Q: The target is a DNA-binding protein from Bacillales, with this sequence: MIPSLEEQLKVVVLTATKEAIEDGRKQLAAREWMSLKEGAVYANVSYNSFIKFRERGLKVFEIDGIKRVSKKEIDIFLEKNSY

The starting binder is this nanobody: QVQLQESGGGLVQAGGSLRLSCATSTHLSDNSEVAWFRQAPGKEREFVAVLNYRFDDTDYANSVKNRFTISRDNAKNTVYLQMNSLKPEDTAVYYCAAGDASKWSPFSDYFDNWGQGTQVTVSS

Backbone model:
């Protein structure tokens, strides 16, 4: 049974989408400094959950009003809060 | 090297609105950030807003939050700053600046491409 053209196109789009997401995660994993949204994606949590990490001790760096979080601080935070 | 050009400045009454444009000479990558800064006479340049191209996330200086909105139109290679509820304190030369977020460091100047600025004057 051969899938319809629509089904074939959906598979191609889903595959390309998964590859683009994976590439984004790899690029973020190679970076030391990230925006708060990038940090949430790196940590694989929602933005709202990530922001609450700040209340629980995640260090957020701010220069000239621009906020950053480091990969090292995210990794340290997640490790300390793992069981 | 990308070149940036601001436009849309002018004279406006307090409470009014303006939209600034920052045209970029080339398409910017997902690693790019574009920010608006402003400088009033006799004061240091200060941050206004930033847009991160990867997820289009934004941030704002507290003094402009909920009044200013940064956005972009990729088809036009343009970043906008919509300024609402303008106050005399918003009077300044506004600059757009671009940087590569993957190269950001707390120990170096980050924004390495700047426009020439556009004057915004808010009368009382």
């Amino acid at each position: 049974m051969i899938p319809s053209l629509e089904e074939q196109l959906k598979v191609v789009v889903l595959t390309a989408t998964k590859e683009a997401i994976e590439d984004g995660r790899k690029q973020l994993a190679a970076r030391e400094w990230m925006s708060l949204k990038e940090g949430a994606v790196y940590a694989n949590v929602s933005y709202n959950s990530f922001i609450k990490f700040r209340e629980r001790g995640l260090k957020v760096f701010e220069i000239d009003g621009i906020k950053r979080v480091s990969k090292k601080e995210i990794d340290i935070f997640l490790e300390k809060n793992s069981y | 090297q990308v070149q940036l050009q601001e436009s849309g400045g002018g004279l406006v009454q307090a409470g009014g609105s303006l939209r600034l444009s920052c045209a970029t000479s080339t398409h910017l990558s997902d690693n790019s950030e574009v920010a608006w800064f402003r400088q009033a006479p006799g004061k240091e340049r200060e941050f206004v807003a930033v847009l991160n191209y990867r997820f289009d996330d934004t941030d704002y200086a507290n003094s402009v939050k909920n009044r200013f909105t940064i956005s972009r139109d990729n088809a036009k290679n343009t970043v906008y700053l919509q300024m609402n509820s303008l106050k005399p304190e918003d009077t300044a030369v506004y600059y757009c600046a671009a940087g590569d977020a993957s190269k950001w460091s707390p120990f170096s100047d980050y924004f390495d491409n700047w426009g020439q600025g556009t004057q915004v004057t808010v009368s009382s």

Where do they meet?

A: The binder's CDR2 lies against helical target residues, including Lys37, Glu38 and Val41. Its CDR3 covers a hydrophobic patch of target Trp33, Phe61, Ile63 and Ile66, beside the positively charged Lys67 and Arg68. Numbering runs sequentially along each chain, not by an antibody scheme. All structures and binding effects here are computed predictions, not measurements.

Q: Binder Tyr53 has no steady contact, Asp57 hydrogen-bonds to target Ser35 and touches Lys37, and Pro106 rests on target Trp33 and Phe61. Does Tyr53Phe/Asp57Glu/Pro106Phe leave binding better or worse?

A: Neither; predicted binding is about equal, so the start remains the working design. Glu57 adds hydrogen bonds to the target backbone at Leu36 and Lys37, and Phe106 reaches target Ile63, but binder Trp104 loses target Phe61. Gains and losses may cancel.

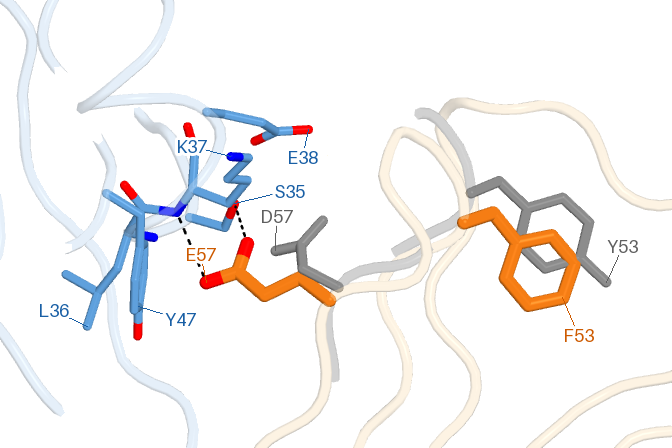
Asp57Glu and Tyr53Phe near target Ser35, Leu36 and Lys37, with old side chains gray, new ones orange and target residues blue. Only one of the repeated predictions is pictured each time, with dashes for its possible hydrogen bonds; only those that persist from model to model count as bonds in the text.

Q: Assume Pro106Phe alone replaces that proline on target Trp33 and Phe61. Is binding predicted to drop?

A: Yes, it is, and no reliable binding arrangement emerges. Proline may help shape this version of CDR3, though no contacts confirm that.

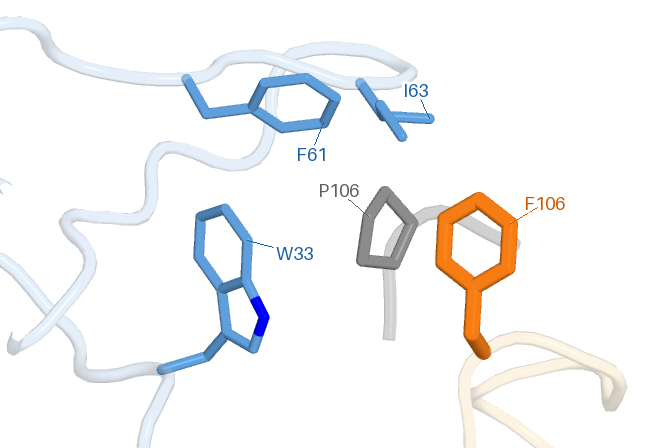
Pro106Phe, overlaid on the earlier pose, with target Trp33, Phe61 and Ile63.

Q: The backbone of binder Ala101 hydrogen-bonds to target Arg31. Is my colleague right that Ala101Pro binds more poorly?

A: The prediction agrees with your colleague, and the variant's placement is uncertain. Proline restricts the backbone and lacks an amide hydrogen, which could disturb the loop here.

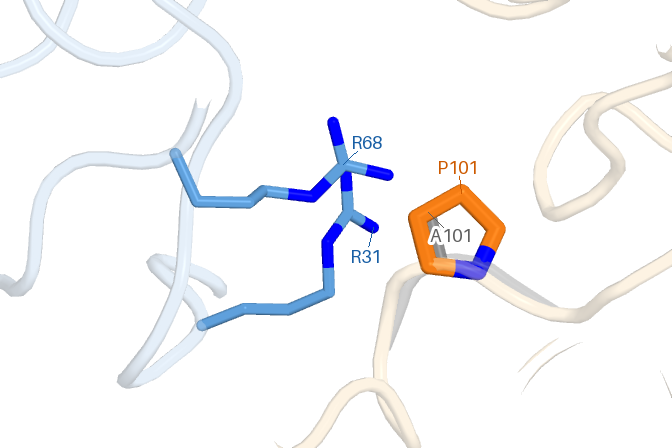
Ala101Pro with target Arg31 and Arg68.

Q: Ala101Pro/Tyr110Trp changes the same alanine and a binder tyrosine that only grazes target Arg68. Does it gain or lose affinity?

A: Neither; predicted affinity is about unchanged, and the working design stays. Pro101 makes only glancing contacts, while Trp110 lies against target Trp33, Ile63 and Arg68. The larger ring seems to offset the proline's cost, although binder Trp104 and Pro106 lose target Phe61.

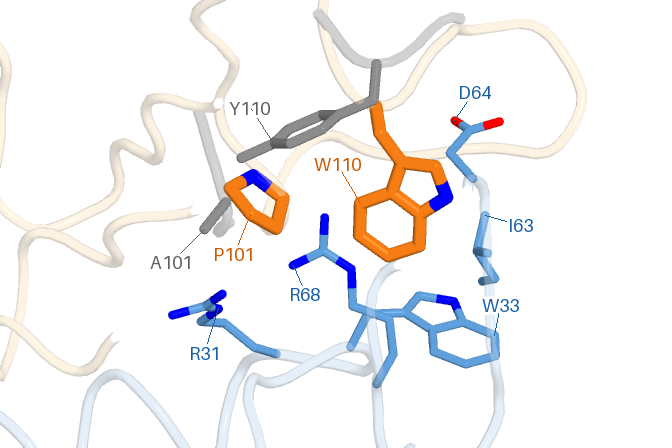
Tyr110Trp and Ala101Pro with target Arg31, Trp33, Ile63 and Arg68.

Q: Binder Asn52 hydrogen-bonds to target Glu38. Might Asn52Phe be expected to bind more poorly?

A: No; it should bind better, and it becomes the working design. Phe52 settles against target Ser35 and Ile66. Binder Val50 also reaches Ile66, Arg54 meets target Glu38, and Asn31 hydrogen-bonds to target Arg31. Burying nonpolar surface probably outweighs the losses, which include Ala101's hydrogen bond and CDR3's contact with target Phe61.

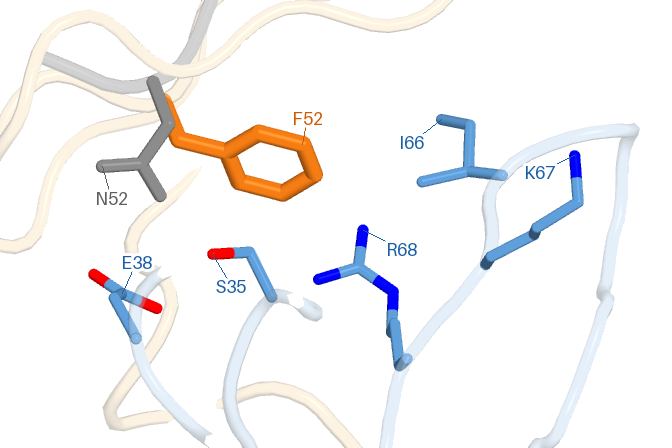
Asn52Phe with target Ser35, Glu38 and Ile66.

Q: Suppose Asn31Asp/Phe52Asn is introduced, changing the binder's partner for target Arg31 and its ring on Ser35 and Ile66. What happens?

A: Predicted binding weakens sharply, with no dependable pose. Aspartate could in principle pair with arginine, but any such benefit seems too small to cover losing the ring. Asp31 might also do harm itself.

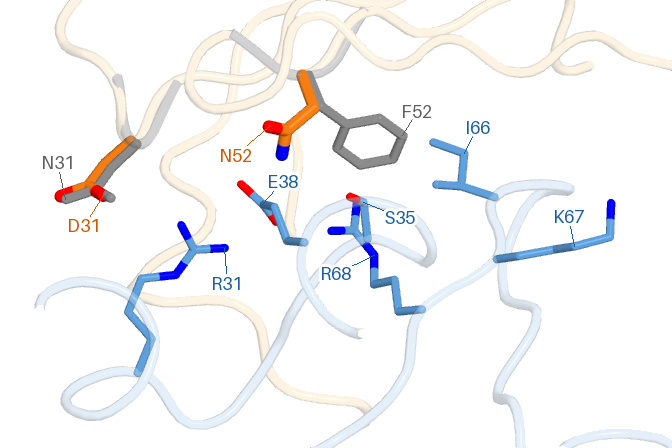
Phe52Asn and Asn31Asp, overlaid on the earlier pose, with target Arg31, Ser35 and Ile66.

Q: Asn31Asp/Phe52Asn/Asp109Arg alters those same contacts, plus a binder aspartate with no steady partner. Is binding better or worse?

A: Far worse, by prediction, and again the complex is poorly defined. Reversing the charge at 109 brings no evident rescue.

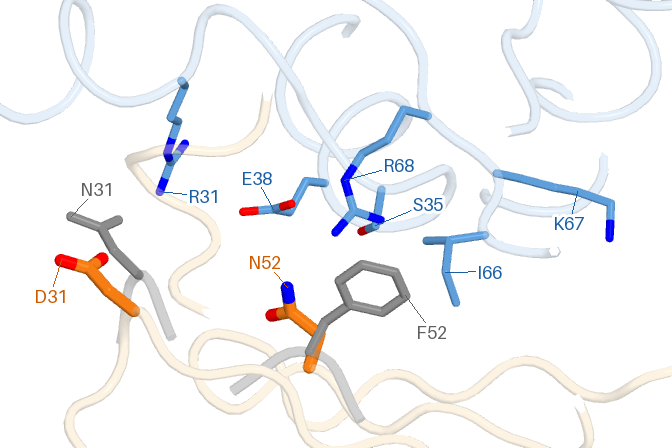
Phe52Asn and Asn31Asp with target Arg31, Ser35 and Ile66.

Q: Assume Phe52Tyr/Tyr110Trp, where binder Phe52 touches target Ser35 and Ile66, and Tyr110 now rests on target Arg68. Is binding predicted to drop?

A: Yes, it is predicted to drop. Yet Tyr52 keeps the packing and adds a hydrogen bond to target Lys67's backbone, while Trp110 adds target Ile63. The contacts don't explain the loss.

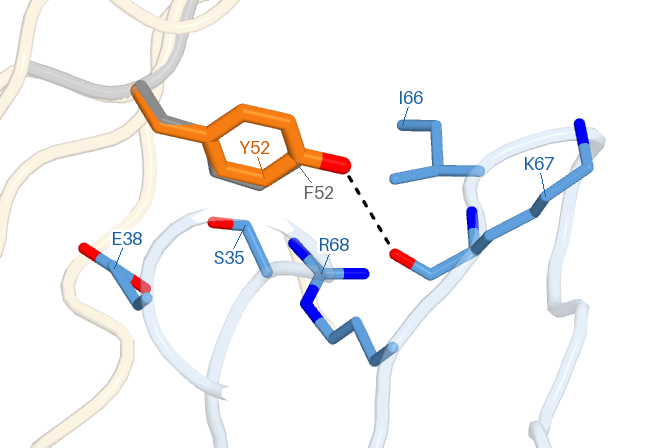
Phe52Tyr with target Ser35, Ile66 and Lys67.

Q: Binder Phe52 and Phe111 both touch target Ile66, and Phe55 lies on target Leu28, Lys37, Glu38 and Val41. My colleague thinks Phe52Arg/Phe55Leu/Phe111Gln binds more poorly. Is that so?

A: Yes, the predicted loss is large, with no credible fit. Removing these rings probably strips away much hydrophobic packing, but the blame can't be divided.

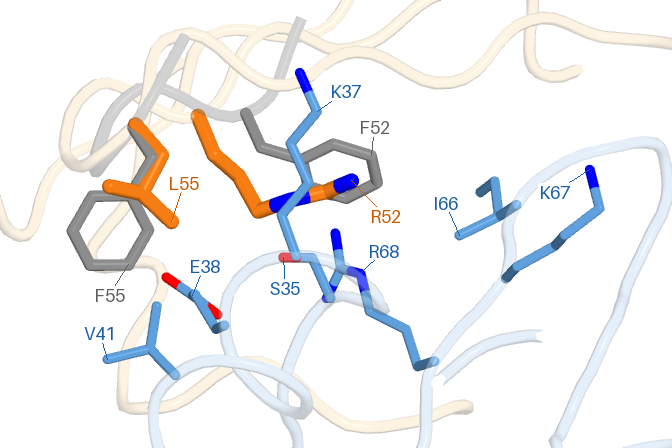
Phe55Leu and Phe52Arg with target Ser35, Lys37, Val41 and Ile66.

Q: Phe52Ile/Tyr110Pro replaces the binder's rings on target Ser35 and Ile66 and on Arg68. Does it gain or lose affinity?

A: It loses predicted affinity and has no settled pose. Branched isoleucine may be a poor stand-in for a flat ring, though the proline could also contribute.

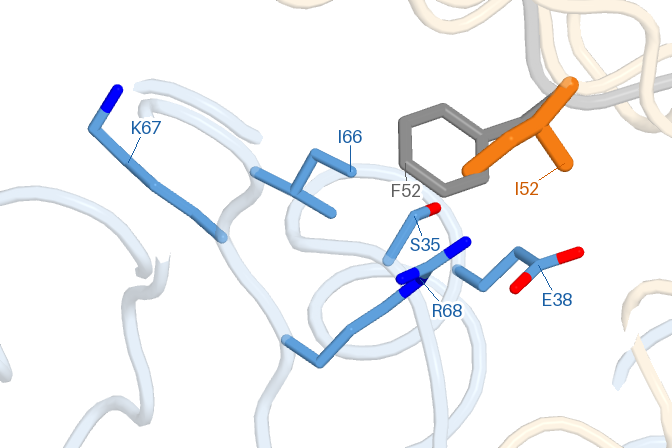
Phe52Ile with target Ser35 and Ile66.

Q: Binder Asp59 forms a salt bridge with target Lys67. Might Asp59Trp bind more poorly?

A: Yes, much poorer binding is expected, and the binder can't be placed reliably. Tryptophan is bulky and offers the lysine no negative charge, so the bridge is presumably lost.

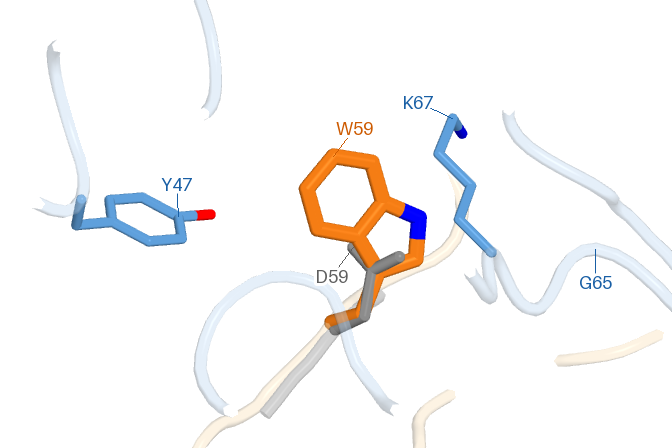
Asp59Trp with target Tyr47, Gly65 and Lys67.

Q: Binder Pro106 touches target Trp33, Phe107 has no steady contact, and Tyr110 rests on target Arg68. Suppose Pro106Phe/Phe107Lys/Tyr110Pro is introduced. What happens?

A: Predicted binding improves, making this the working design. Phe106 covers target Trp33 and Ile63, Pro110 keeps the Arg68 contact, and Lys107 finds no steady partner. Binder Asp109 comes near the like-charged target Asp64, evidently a tolerable cost. Phe106 and Pro110 each appear in weaker variants too, so the gain probably depends on context, perhaps a loop reshaped by moving its proline.

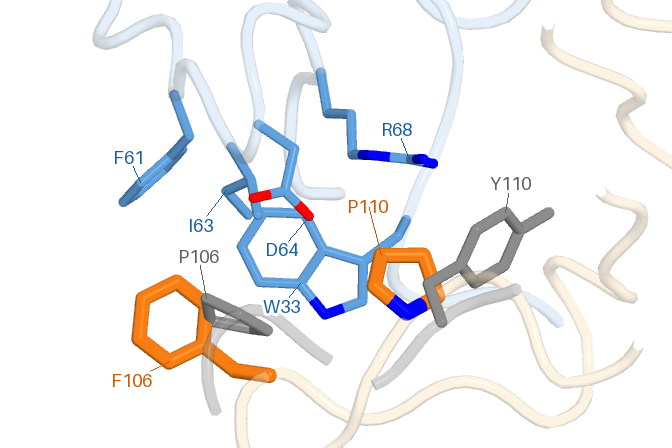
Pro106Phe and Tyr110Pro with target Trp33, Ile63 and Arg68.

Q: Binder Arg54 hydrogen-bonds to target Gln27, touches Leu28 and forms a salt bridge with Glu38, though it sits near the positive Arg31. Phe52Asn/Arg54His/Asp59Ser changes it along with the binder's partners for target Ile66 and Lys67. Better or worse?

A: Much worse in the prediction, with no trustworthy pose. Ring packing and salt bridges are probably lost together, so histidine's own effect is unknown.

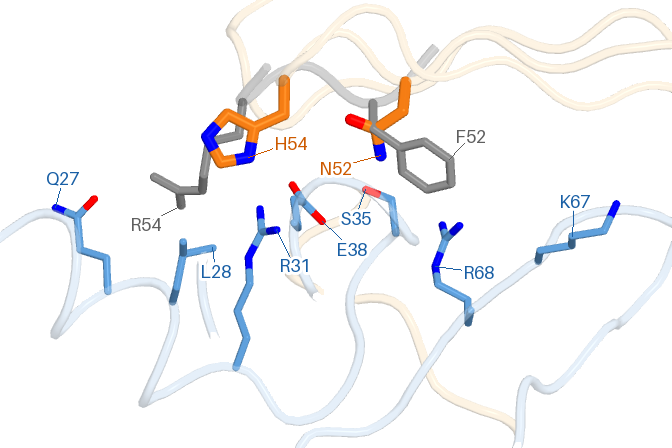
Arg54His and Phe52Asn with target Gln27, Leu28, Ser35 and Glu38.

Q: Assume Asp59Thr alone replaces the binder's salt-bridge partner for target Lys67. Is binding predicted to drop?

A: Yes, a drop is predicted. Thr59 makes no lasting contact, which suggests that a short, neutral hydroxyl side chain can't replace the carboxylate.

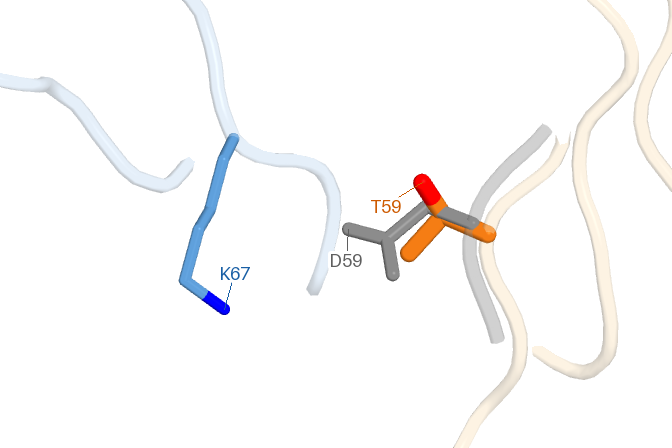
Asp59Thr with target Lys67.

Q: My colleague expects Asp59Ala, at that same bridge to target Lys67, to bind more poorly. Do you agree?

A: Yes, predicted binding falls steeply and the pose becomes uncertain. Since small, polar and bulky replacements all fare worse, the missing charge is the likeliest common cause.

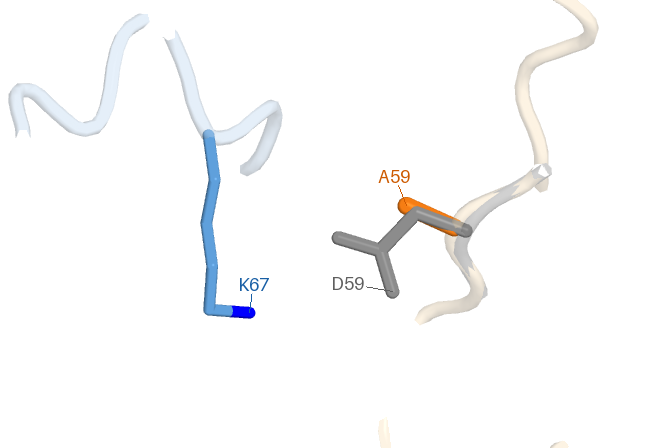
Asp59Ala, overlaid on the earlier pose, with target Lys67.

Q: Binder Glu33 forms a salt bridge with target Arg68. Does Glu33Trp gain or lose affinity?

A: It loses a great deal of predicted affinity, and no convincing complex forms. Lost charge pairing, crowding by the large ring, or both could be responsible.

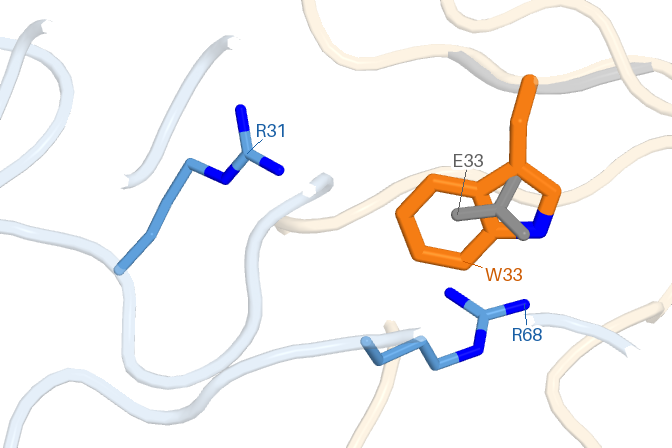
Glu33Trp, overlaid on the earlier pose, with target Arg31 and Arg68.

Q: Might Phe52Pro, replacing the binder's ring on target Ser35 and Ile66, bind more poorly?

A: Yes, far poorer binding is expected, without a clear pose. Proline lacks phenylalanine's reach and may also distort the CDR2 backbone.

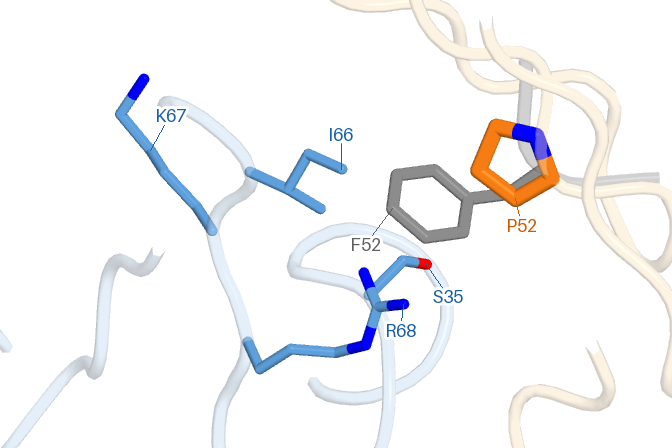
Phe52Pro with target Ser35 and Ile66.

Q: Suppose Glu33Gln/Arg54Ile/Asp59Thr changes the binder residues paired with target Arg68, Glu38 and Lys67, respectively. What happens?

A: Binding would likely weaken greatly, and the placement is unreliable. Neutral side chains can't form these salt bridges. The predicted loss exceeds that of Asp59Thr alone, so at least one of the other substitutions probably hurts too.

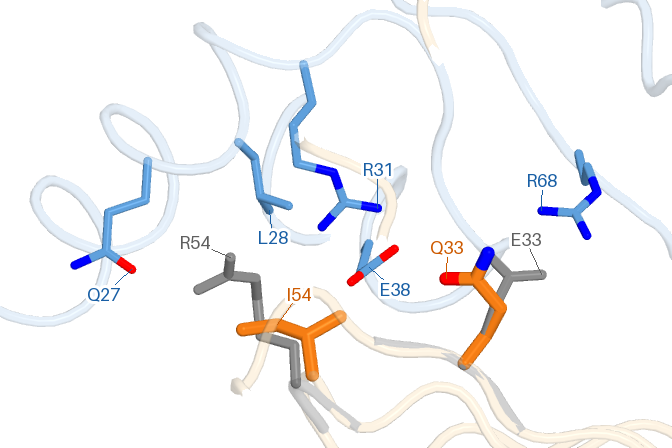
Arg54Ile and Glu33Gln, overlaid on the earlier pose, with target Gln27, Glu38 and Arg68.

Q: Binder Phe55 lies on target Lys37, Glu38 and Val41, while Asp57 hydrogen-bonds to target Ser35 and the Lys37 backbone. Does Phe55Tyr/Asp57Glu leave binding better or worse?

A: Better, by prediction, and it becomes the working design. Both new residues keep the same partners, so the contacts don't explain the gain. Tyrosine's hydroxyl or glutamate's longer reach may refine the fit, but neither can be credited alone.

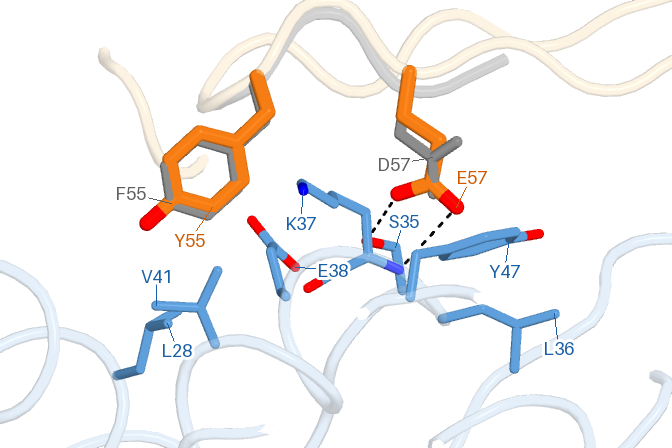
Asp57Glu and Phe55Tyr with target Ser35, Lys37, Glu38 and Val41.

Q: Which design is best overall?

A: That last variant, with this sequence: QVQLQESGGGLVQAGGSLRLSCATSTHLSDNSEVAWFRQAPGKEREFVAVLFYRYDETDYANSVKNRFTISRDNAKNTVYLQMNSLKPEDTAVYYCAAGDASKWSFKSDPFDNWGQGTQVTVSS

It carries Asn52Phe, Phe55Tyr, Asp57Glu, Pro106Phe, Phe107Lys and Tyr110Pro. It is predicted to bind far better than the start, with moderate confidence in the modelled interface.

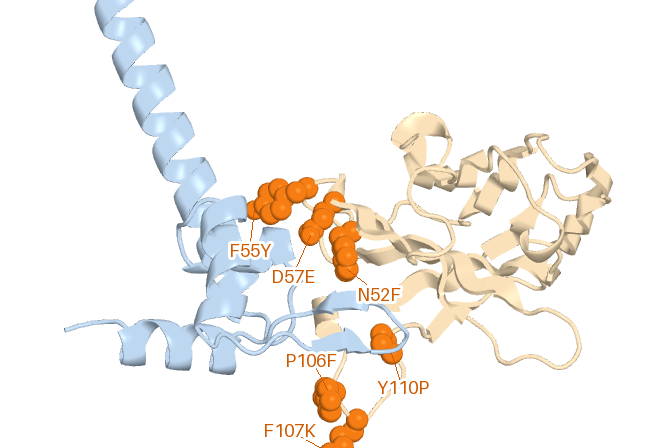
The final complex, with the target pale blue, the binder pale orange and side chains that differ from the start as orange spheres.

Q: What does this target want from a binder?

A: The predictions favor acidic side chains at binder positions 33 and 59, facing target Arg68 and Lys67, and phenylalanine at 52, over target Ser35 and near Ile66. These have the clearest support from single substitutions.

With less direct evidence, they favor Arg54 reaching target Gln27 and Glu38, Tyr55 against Lys37 and Val41, and Glu57 hydrogen-bonding to Ser35 and the Lys37 backbone. In CDR3, binder Trp104 and Phe106 cover target Trp33 and Ile63, while Phe111 covers Ile66. Phe106 is best kept with Lys107 and Pro110, the combination in which it accompanies a gain.

The predictions argue against removing the salt-bridge charges, replacing the ring at 52, or adding proline at 101 on its own. Extra contacts alone don't guarantee better predicted binding.